A binder at this site on an HNH endonuclease had to cover exposed hydrocarbon while also satisfying polar groups. A helix presented R19, A20, I23, V24 and H25, and the neighbouring loops added the open backbone of G27 and G28, the ring and hydroxyl of Y29, and the nonpolar L44, A45, M47, P49 and I50.

Target sequence: MAKDWAEWFYQSQAWKNTRAAYIVHAGGYCERCRREVERGKRSLADMKPIKIVHHKIYLTPENINDPTVSLSFDNLEGVCEEHHNREHKAGKGKRYRFDERGQPVPL

Starting binder, a 122-residue nanobody: QVQLVESGGGSAQPGGSLRLSCAVSGSSFILLNVGWFRQAPGKQRELVARIQIRKGTTNYADSVKGRFTISRDNGWNTVYLQSNSLKPEDSAVYYCNVLVLDLGDGNLYDYWGQGTQVTVSS

Modelled complex:
Amino acid sequence: MAKDWAEWFYQSQAWKNTRAAYIVHAGGYCERCRREVERGKRSLADMKPIKIVHHKIYLTPENINDPTVSLSFDNLEGVCEEHHNREHKAGKGKRYRFDERGQPVPL
Amino acid sequence: QVQLVESGGGSAQPGGSLRLSCAVSGSSFILLNVGWFRQAPGKQRELVARIQIRKGTTNYADSVKGRFTISRDNGWNTVYLQSNSLKPEDSAVYYCNVLVLDLGDGNLYDYWGQGTQVTVSS
Repeated sequence: MAKDWAEWFYQSQAWKNTRAAYIVHAGGYCERCRREVERGKRSLADMKPIKIVHHKIYLTPENINDPTVSLSFDNLEGVCEEHHNREHKAGKGKRYRFDERGQPVPL
Repeated sequence: QVQLVESGGGSAQPGGSLRLSCAVSGSSFILLNVGWFRQAPGKQRELVARIQIRKGTTNYADSVKGRFTISRDNGWNTVYLQSNSLKPEDSAVYYCNVLVLDLGDGNLYDYWGQGTQVTVSS
């Protein structure tokens, strides 16, 4: 869920264009599903479409205006709903939430 | 809107060939992947072959490797499945599946063809 301070970015044409271009670059299927297929842990028929394109280094009010962080393919990954949900449910190590200033804070 | 037209099915003798076609048309989307699936009576639908449209990367089920070839035309709007050395076990309804990026809402969608019968006599 986007924070109030980030909503303008996710609604921007720059982000919509970057997201679309990244999905085309990635080929439309979840990148984590693809890696599982390569490791023999998932069948080719079970690759799921990308649902979410997320930033590997999460956005902050400080870096959201730096396109090398916010719009760079190197900082993007396309994942399906299954893998996105695993990330949210698993409580993967230390988790963060955004405060009212958009800063990541420990839960 | 995405529109799919499948063709090329029919009957063959063992060892024969058929060429299936899946023509994709419409506006306001980007075609990302096209796959052929098949379903025989009493069996689950299975992937036969898939092609990533822009890179040309292909994947095949083990049961058809070396016999079937998936390809795309120069315009990337028609995908073919050249099905050689056909066996009775290849008899099934074949379905084209396409994955598109909808440019209106930014989401990905699958579309399925109506199916075309392939029958290889025993």

Residues were numbered sequentially along each chain, not by an antibody convention. All substitutions were in the binder, and each step was made on the running best and compared with it. Every structure and effect described here came from computational prediction, and none was measured.

The first step, D110E, lengthened a CDR3 aspartate that only grazed target P49. When it was put into the binder, predicted affinity for the target rose. E110 packed against P49 and binder L108 reached target I50, although binder K55 lost its hydrogen bond to the backbone of target H25. The extra methylene probably brought the side chain within reach of the proline ring while preserving its charge. D110E was carried forward.

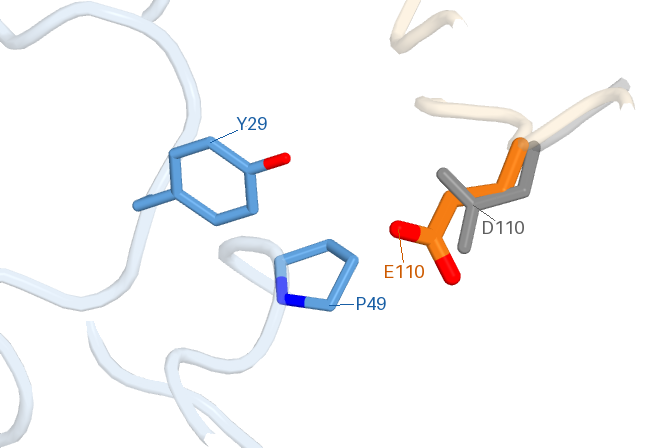
D110E near target Y29 and P49, with the old side chain in gray, the new one in orange and target residues in blue, as in all close-ups. Throughout, dashed lines are the polar contacts of just the one model drawn; the text follows the consensus of the predictions, so the two can differ.

Q52N+L108V shortened a CDR2 glutamine that brushed target G27 and a CDR3 leucine that lay against target I23, G28, P49 and I50. With both in place, the binder was predicted to bind better. N52 remained marginal, and V108 kept only I23 and P49. Elsewhere, binder F37 met target A45, and binder R50 formed a hydrogen bond to target Y29, as it had in the starting design. Smaller side chains may have let the surfaces settle together, but neither substitution could be credited separately. Both joined D110E in the running best.

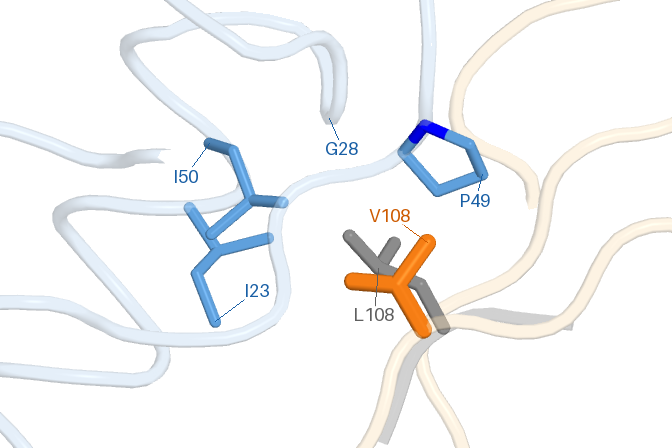
L108V with target I23, G28, P49 and I50.

N52V+N59R replaced two CDR2 asparagines, the first skimming target G27 and the second resting on target L44. With these introduced, the computed affinity fell sharply. V52 and R59 kept much the same contacts, while binder L32 added packing on target I23 and G28, and binder N97 hydrogen-bonded to target Y29. These gains did not explain the decline, and the pair was discarded.

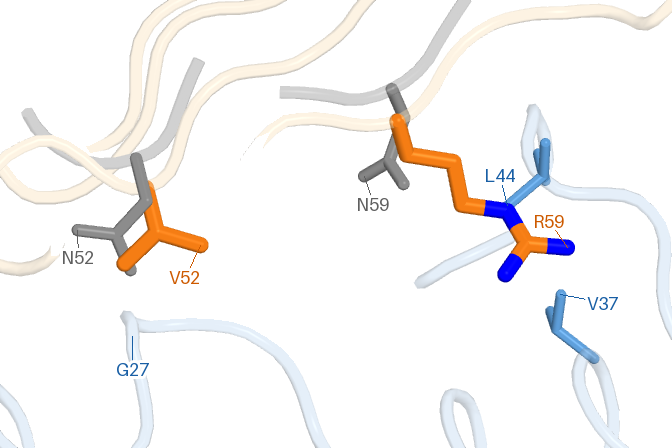
N59R and N52V with target G27, V37 and L44.

G106V+N107W enlarged adjacent CDR3 residues. The backbone of G106 had hydrogen-bonded to target R19, which N107 touched only lightly. When the pair was put into the binder, predicted affinity dropped steeply. No reliable binding arrangement emerged, so new contacts could not be assigned. Added bulk may have crowded the target or distorted the loop, since glycine permits backbone angles that valine disfavors. Neither was kept.

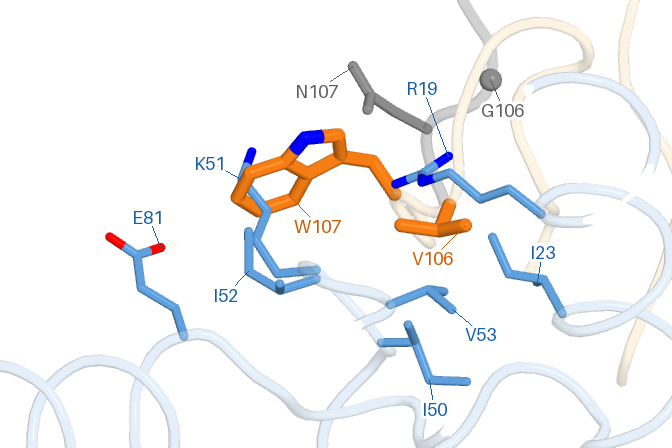
G106V and N107W laid onto the earlier design's pose, with target R19, I23, I50, K51, I52, V53 and E81.

L99V+V108R altered the CDR3 residues flanking target P49. L99 also covered target G28 and Y29, and V108 also covered target I23. With these in place, the binder was expected to bind far worse, and it could not be placed on the target with confidence. Valine may have been too short at 99, or arginine too long and charged for the nonpolar patch under 108. The running best was unchanged.

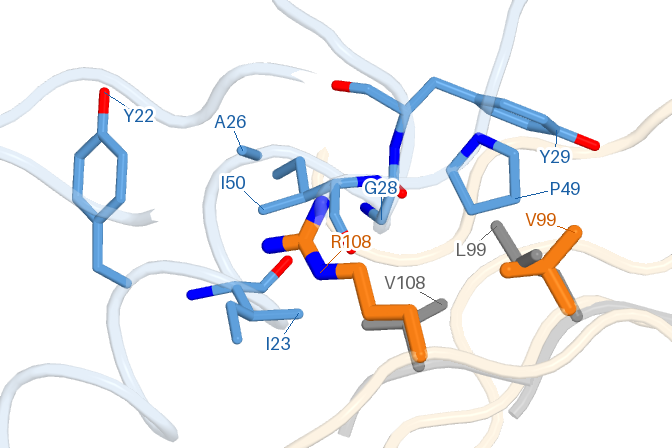
V108R and L99V laid onto the earlier design's pose, with target Y22, I23, A26, G28, Y29, P49 and I50.

N107W was next made alone, replacing the asparagine at the fringe of target R19. With it introduced, modelled affinity fell heavily, again without a dependable pose. Tryptophan was therefore sufficient to disrupt the predicted complex, perhaps because its rigid indole found no room beside the target. This left the contribution of G106V in the earlier pair unknown. N107W was dropped.

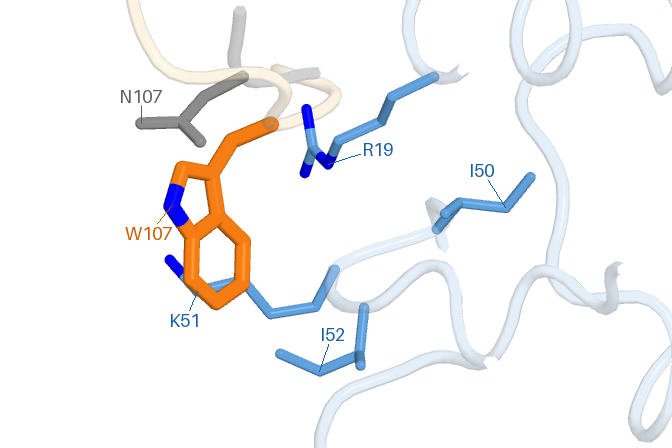
N107W laid onto the earlier design's pose, with target R19, I50, K51 and I52.

I30V removed a carbon from a CDR1 isoleucine that packed on target V24. When it was put into the binder, predicted affinity held about steady. V30 made only glancing contact with V24, suggesting that this packing contributed little, possibly because binder L32 and R54 also covered that valine. The running best retained I30.

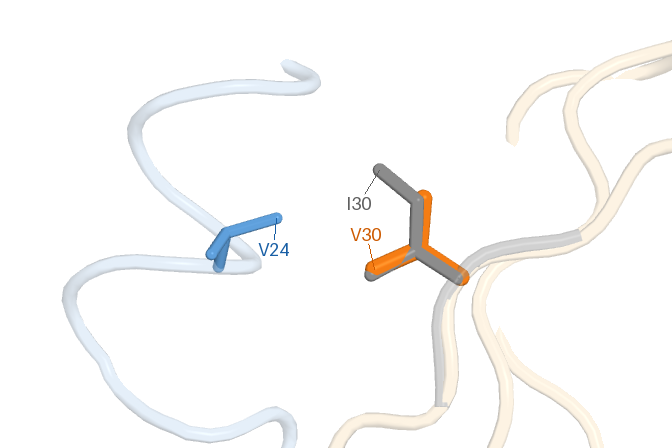
I30V with target V24.

L32I+R50L changed the CDR1 leucine on target V24 and a CDR2 arginine that packed on target Y29 and hydrogen-bonded to both that tyrosine and the backbone of target L44. With the pair in place, the binder was predicted to bind worse. I32 lay on target G27 and G28 instead of V24, and L50 still packed on Y29 but could form neither hydrogen bond. Either loss could have accounted for the decline, and the pair was set aside.

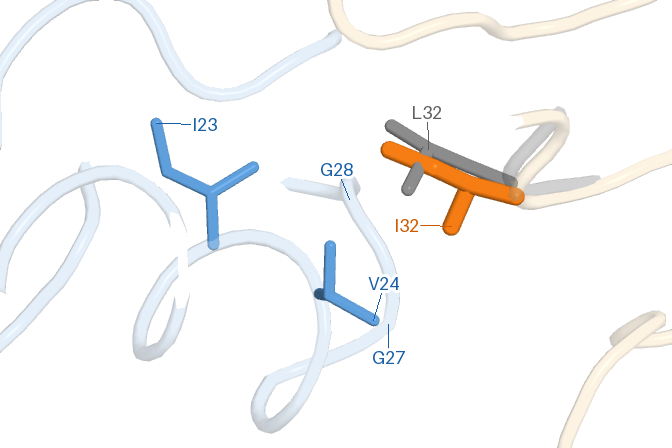
L32I with target I23, V24, G27 and G28.

N33R replaced a CDR1 asparagine that hydrogen-bonded to the backbone of target G27 and packed on target Y29. With it introduced, the computed affinity fell markedly. The binder shifted, and R33 found no stable partner. Binder L47 lost its packing on target L44 and A45, and binder R50 lost its hydrogen bond to Y29. Arginine was probably too long for a position so close to the target backbone, and it was not retained.

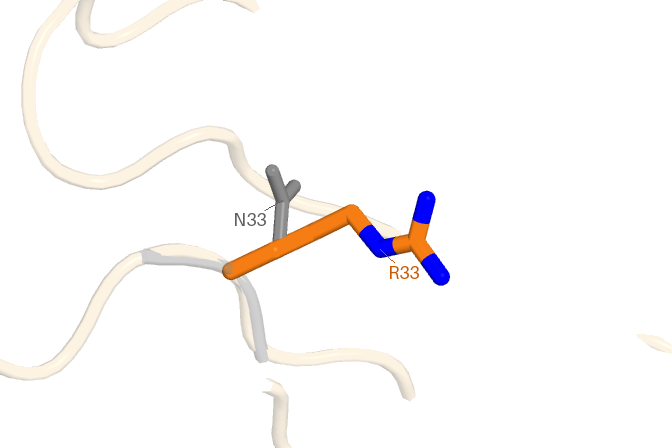
N33R, with the old binder laid onto the new pose and no target residue close enough to be drawn.

N52L+G106E changed the asparagine at the edge of target G27 and the glycine whose backbone bonded to target R19. When these were put into the binder, predicted affinity fell by a wide margin. L52 packed on G27 and binder R50 reached target M47, but binder N33 lost its hydrogen bond to G27. E106 preserved the backbone bond, with no salt bridge to R19 evident despite their opposite charges. Leucine may have displaced N33, or glutamate may have strained CDR3. Neither went forward.

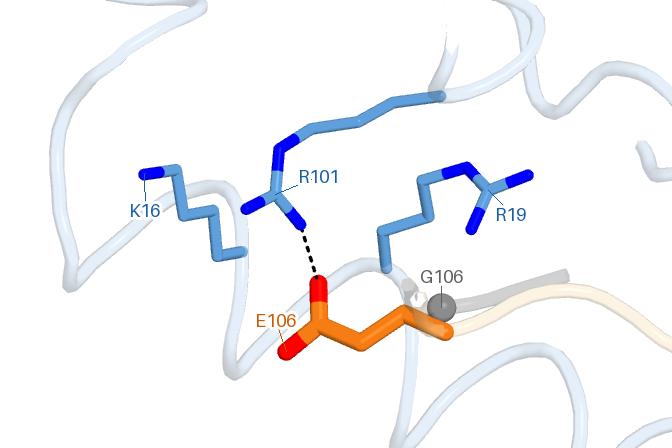
G106E with target K16, R19 and R101.

N97K placed a positive charge at the base of CDR3, where the asparagine had only brushed target Y29. With it in place, the binder was expected to bind about as well as before. K97 grazed target Y29 and A45. Binder E110 regained its evidently intermittent packing on target P49, while binder R50 lost its hydrogen bond to Y29. These small changes may have offset one another, and N97 stayed.

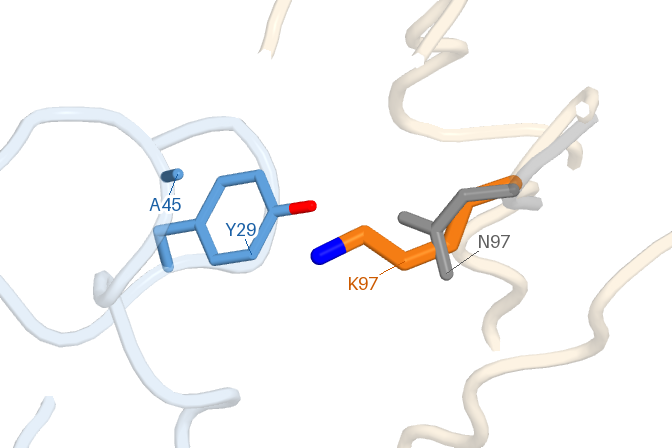
N97K with target Y29 and A45.

N33G+L99I removed the side chain that bonded to target G27 and packed on target Y29, and reshaped the leucine over target G28, Y29 and P49. With both introduced, modelled affinity was essentially unchanged. G33 hardly met Y29, I99 kept G28 and Y29 but lost P49, and binder L32 gained packing on G28. The N33 hydrogen bond was thus dispensable in this combination, supporting the inference that arginine had suffered from its bulk or charge. The pair was not adopted.

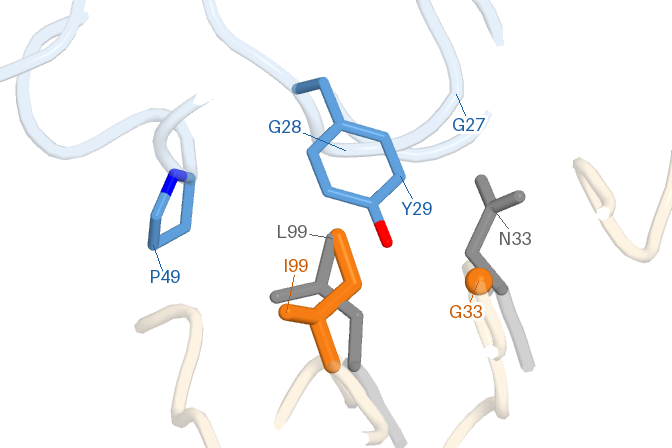
L99I and N33G with target G27, G28, Y29 and P49.

R50Y+L101E replaced the arginine that engaged target Y29 and the L44 backbone, together with a CDR3 leucine lying on target A20 and I23. When the pair was put into the binder, predicted affinity fell drastically, and no trustworthy pose was obtained. Tyrosine was unlikely to reproduce the hydrogen bonds of arginine, and glutamate would have pressed a charge against a nonpolar helix face. Either may have been responsible, and both were discarded.

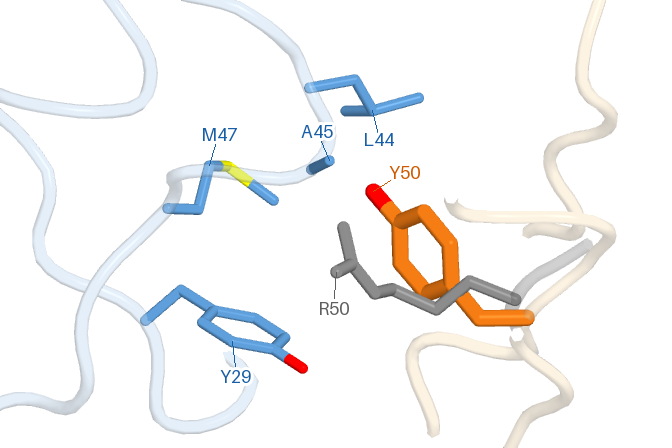
R50Y laid onto the earlier design's pose, with target Y29, L44, A45 and M47.

S28N+L32N changed a CDR1 serine that had no consistent target contact and the leucine on target V24. With these in place, the binder was predicted to bind worse. N28 likewise found no partner, while N32 lay on target G27 and G28, as I32 had. Lost cover of V24 was the likelier cause, although an effect of S28N on loop shape could not be excluded. The running best stood.

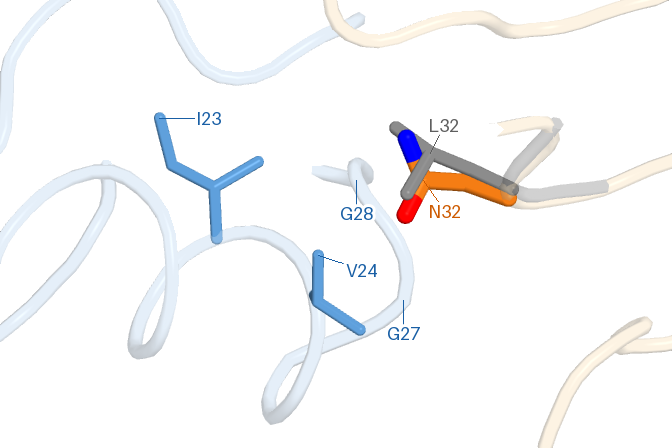
L32N with target I23, V24, G27 and G28.

N59S+N107K replaced the asparagine packed on target L44 and the one bordering target R19. With them introduced, the computed affinity stayed about level. S59 kept only a light touch on L44, and K107 had no persistent contact. Both original contacts appeared to be minor, and flexible lysine, unlike tryptophan, could presumably turn toward solvent. Neither was carried forward.

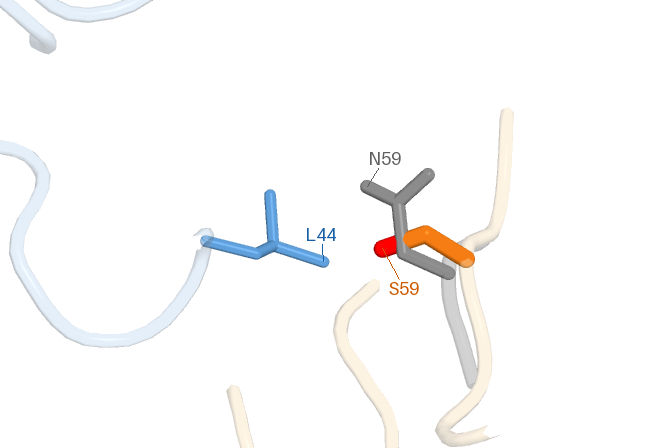
N59S with target L44.

L32G+G106E stripped away the side chain covering target V24 and added one to the glycine bonded to target R19. When both were put into the binder, predicted affinity fell sharply. G32 merely skirted target G27, and E106 again kept the backbone bond. Uncovering V24 and constraining CDR3 were both plausible causes, but their shares could not be separated. The pair was dropped.

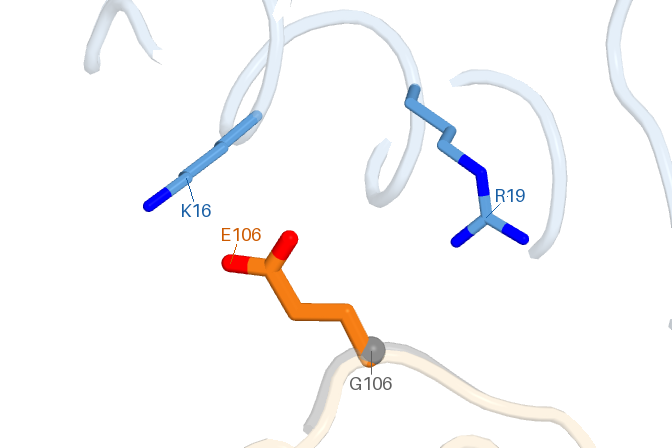
G106E with target K16 and R19.

N97Q lengthened the amide side chain that just reached target Y29. With it in place, the binder was expected to bind about the same. Q97 formed a hydrogen bond to Y29, which may have done little more than replace bonds to water. The substitution was not kept.

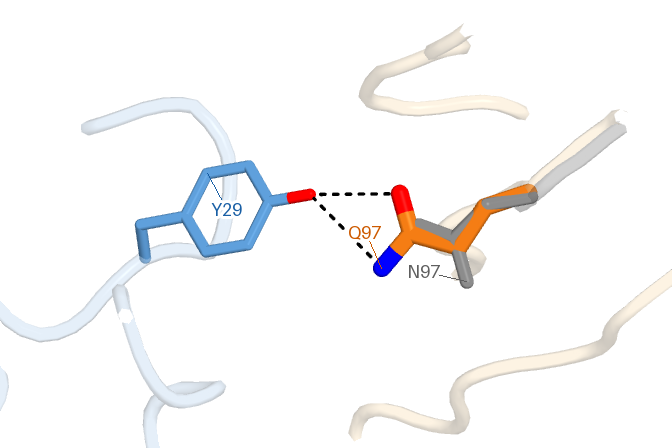
N97Q with target Y29.

The best design overall carried Q52N+L108V+D110E. It was predicted to bind far better than the starting nanobody, and its modelled interface was confident. The bond from binder K55 to the target H25 backbone was present again, whereas E110 was not among the firm contacts, so the reason for its benefit remained tentative.

Final sequence: QVQLVESGGGSAQPGGSLRLSCAVSGSSFILLNVGWFRQAPGKQRELVARINIRKGTTNYADSVKGRFTISRDNGWNTVYLQSNSLKPEDSAVYYCNVLVLDLGDGNVYEYWGQGTQVTVSS

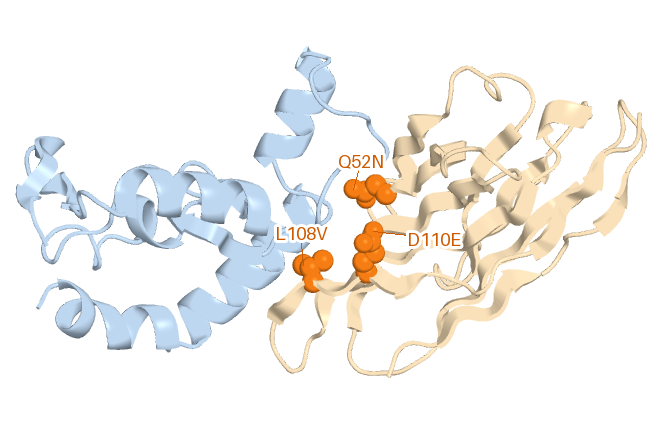
The whole final complex, with the target in pale blue, the binder in pale orange and the side chains that differ from the start as orange spheres.

Taken together, the predictions favored aliphatic cover of the target's nonpolar surface: binder L32 on V24, L101 on A20 and I23, leucine or isoleucine at 99 over G28 and Y29, and a compact V108 between I23 and P49. The unvaried framework residues F37 and L47 covered the target's L44–A45 patch. Among polar contacts, they favored binder R50, reaching target Y29 and the L44 backbone, and G106, bonded through its backbone to target R19. They also preferred a small residue at binder position 33 and glutamate over aspartate at 110, while positions 30, 59 and 97 tolerated modest changes.

The clearest substitutions to avoid were arginine at 33 and tryptophan at 107, each strongly unfavorable alone. Charges at 101 or 108, aliphatic residues at 52, arginine at 59, valine at 99 and replacements of L32, R50 or G106 also accompanied predicted losses, but only in pairs, which left their individual effects uncertain.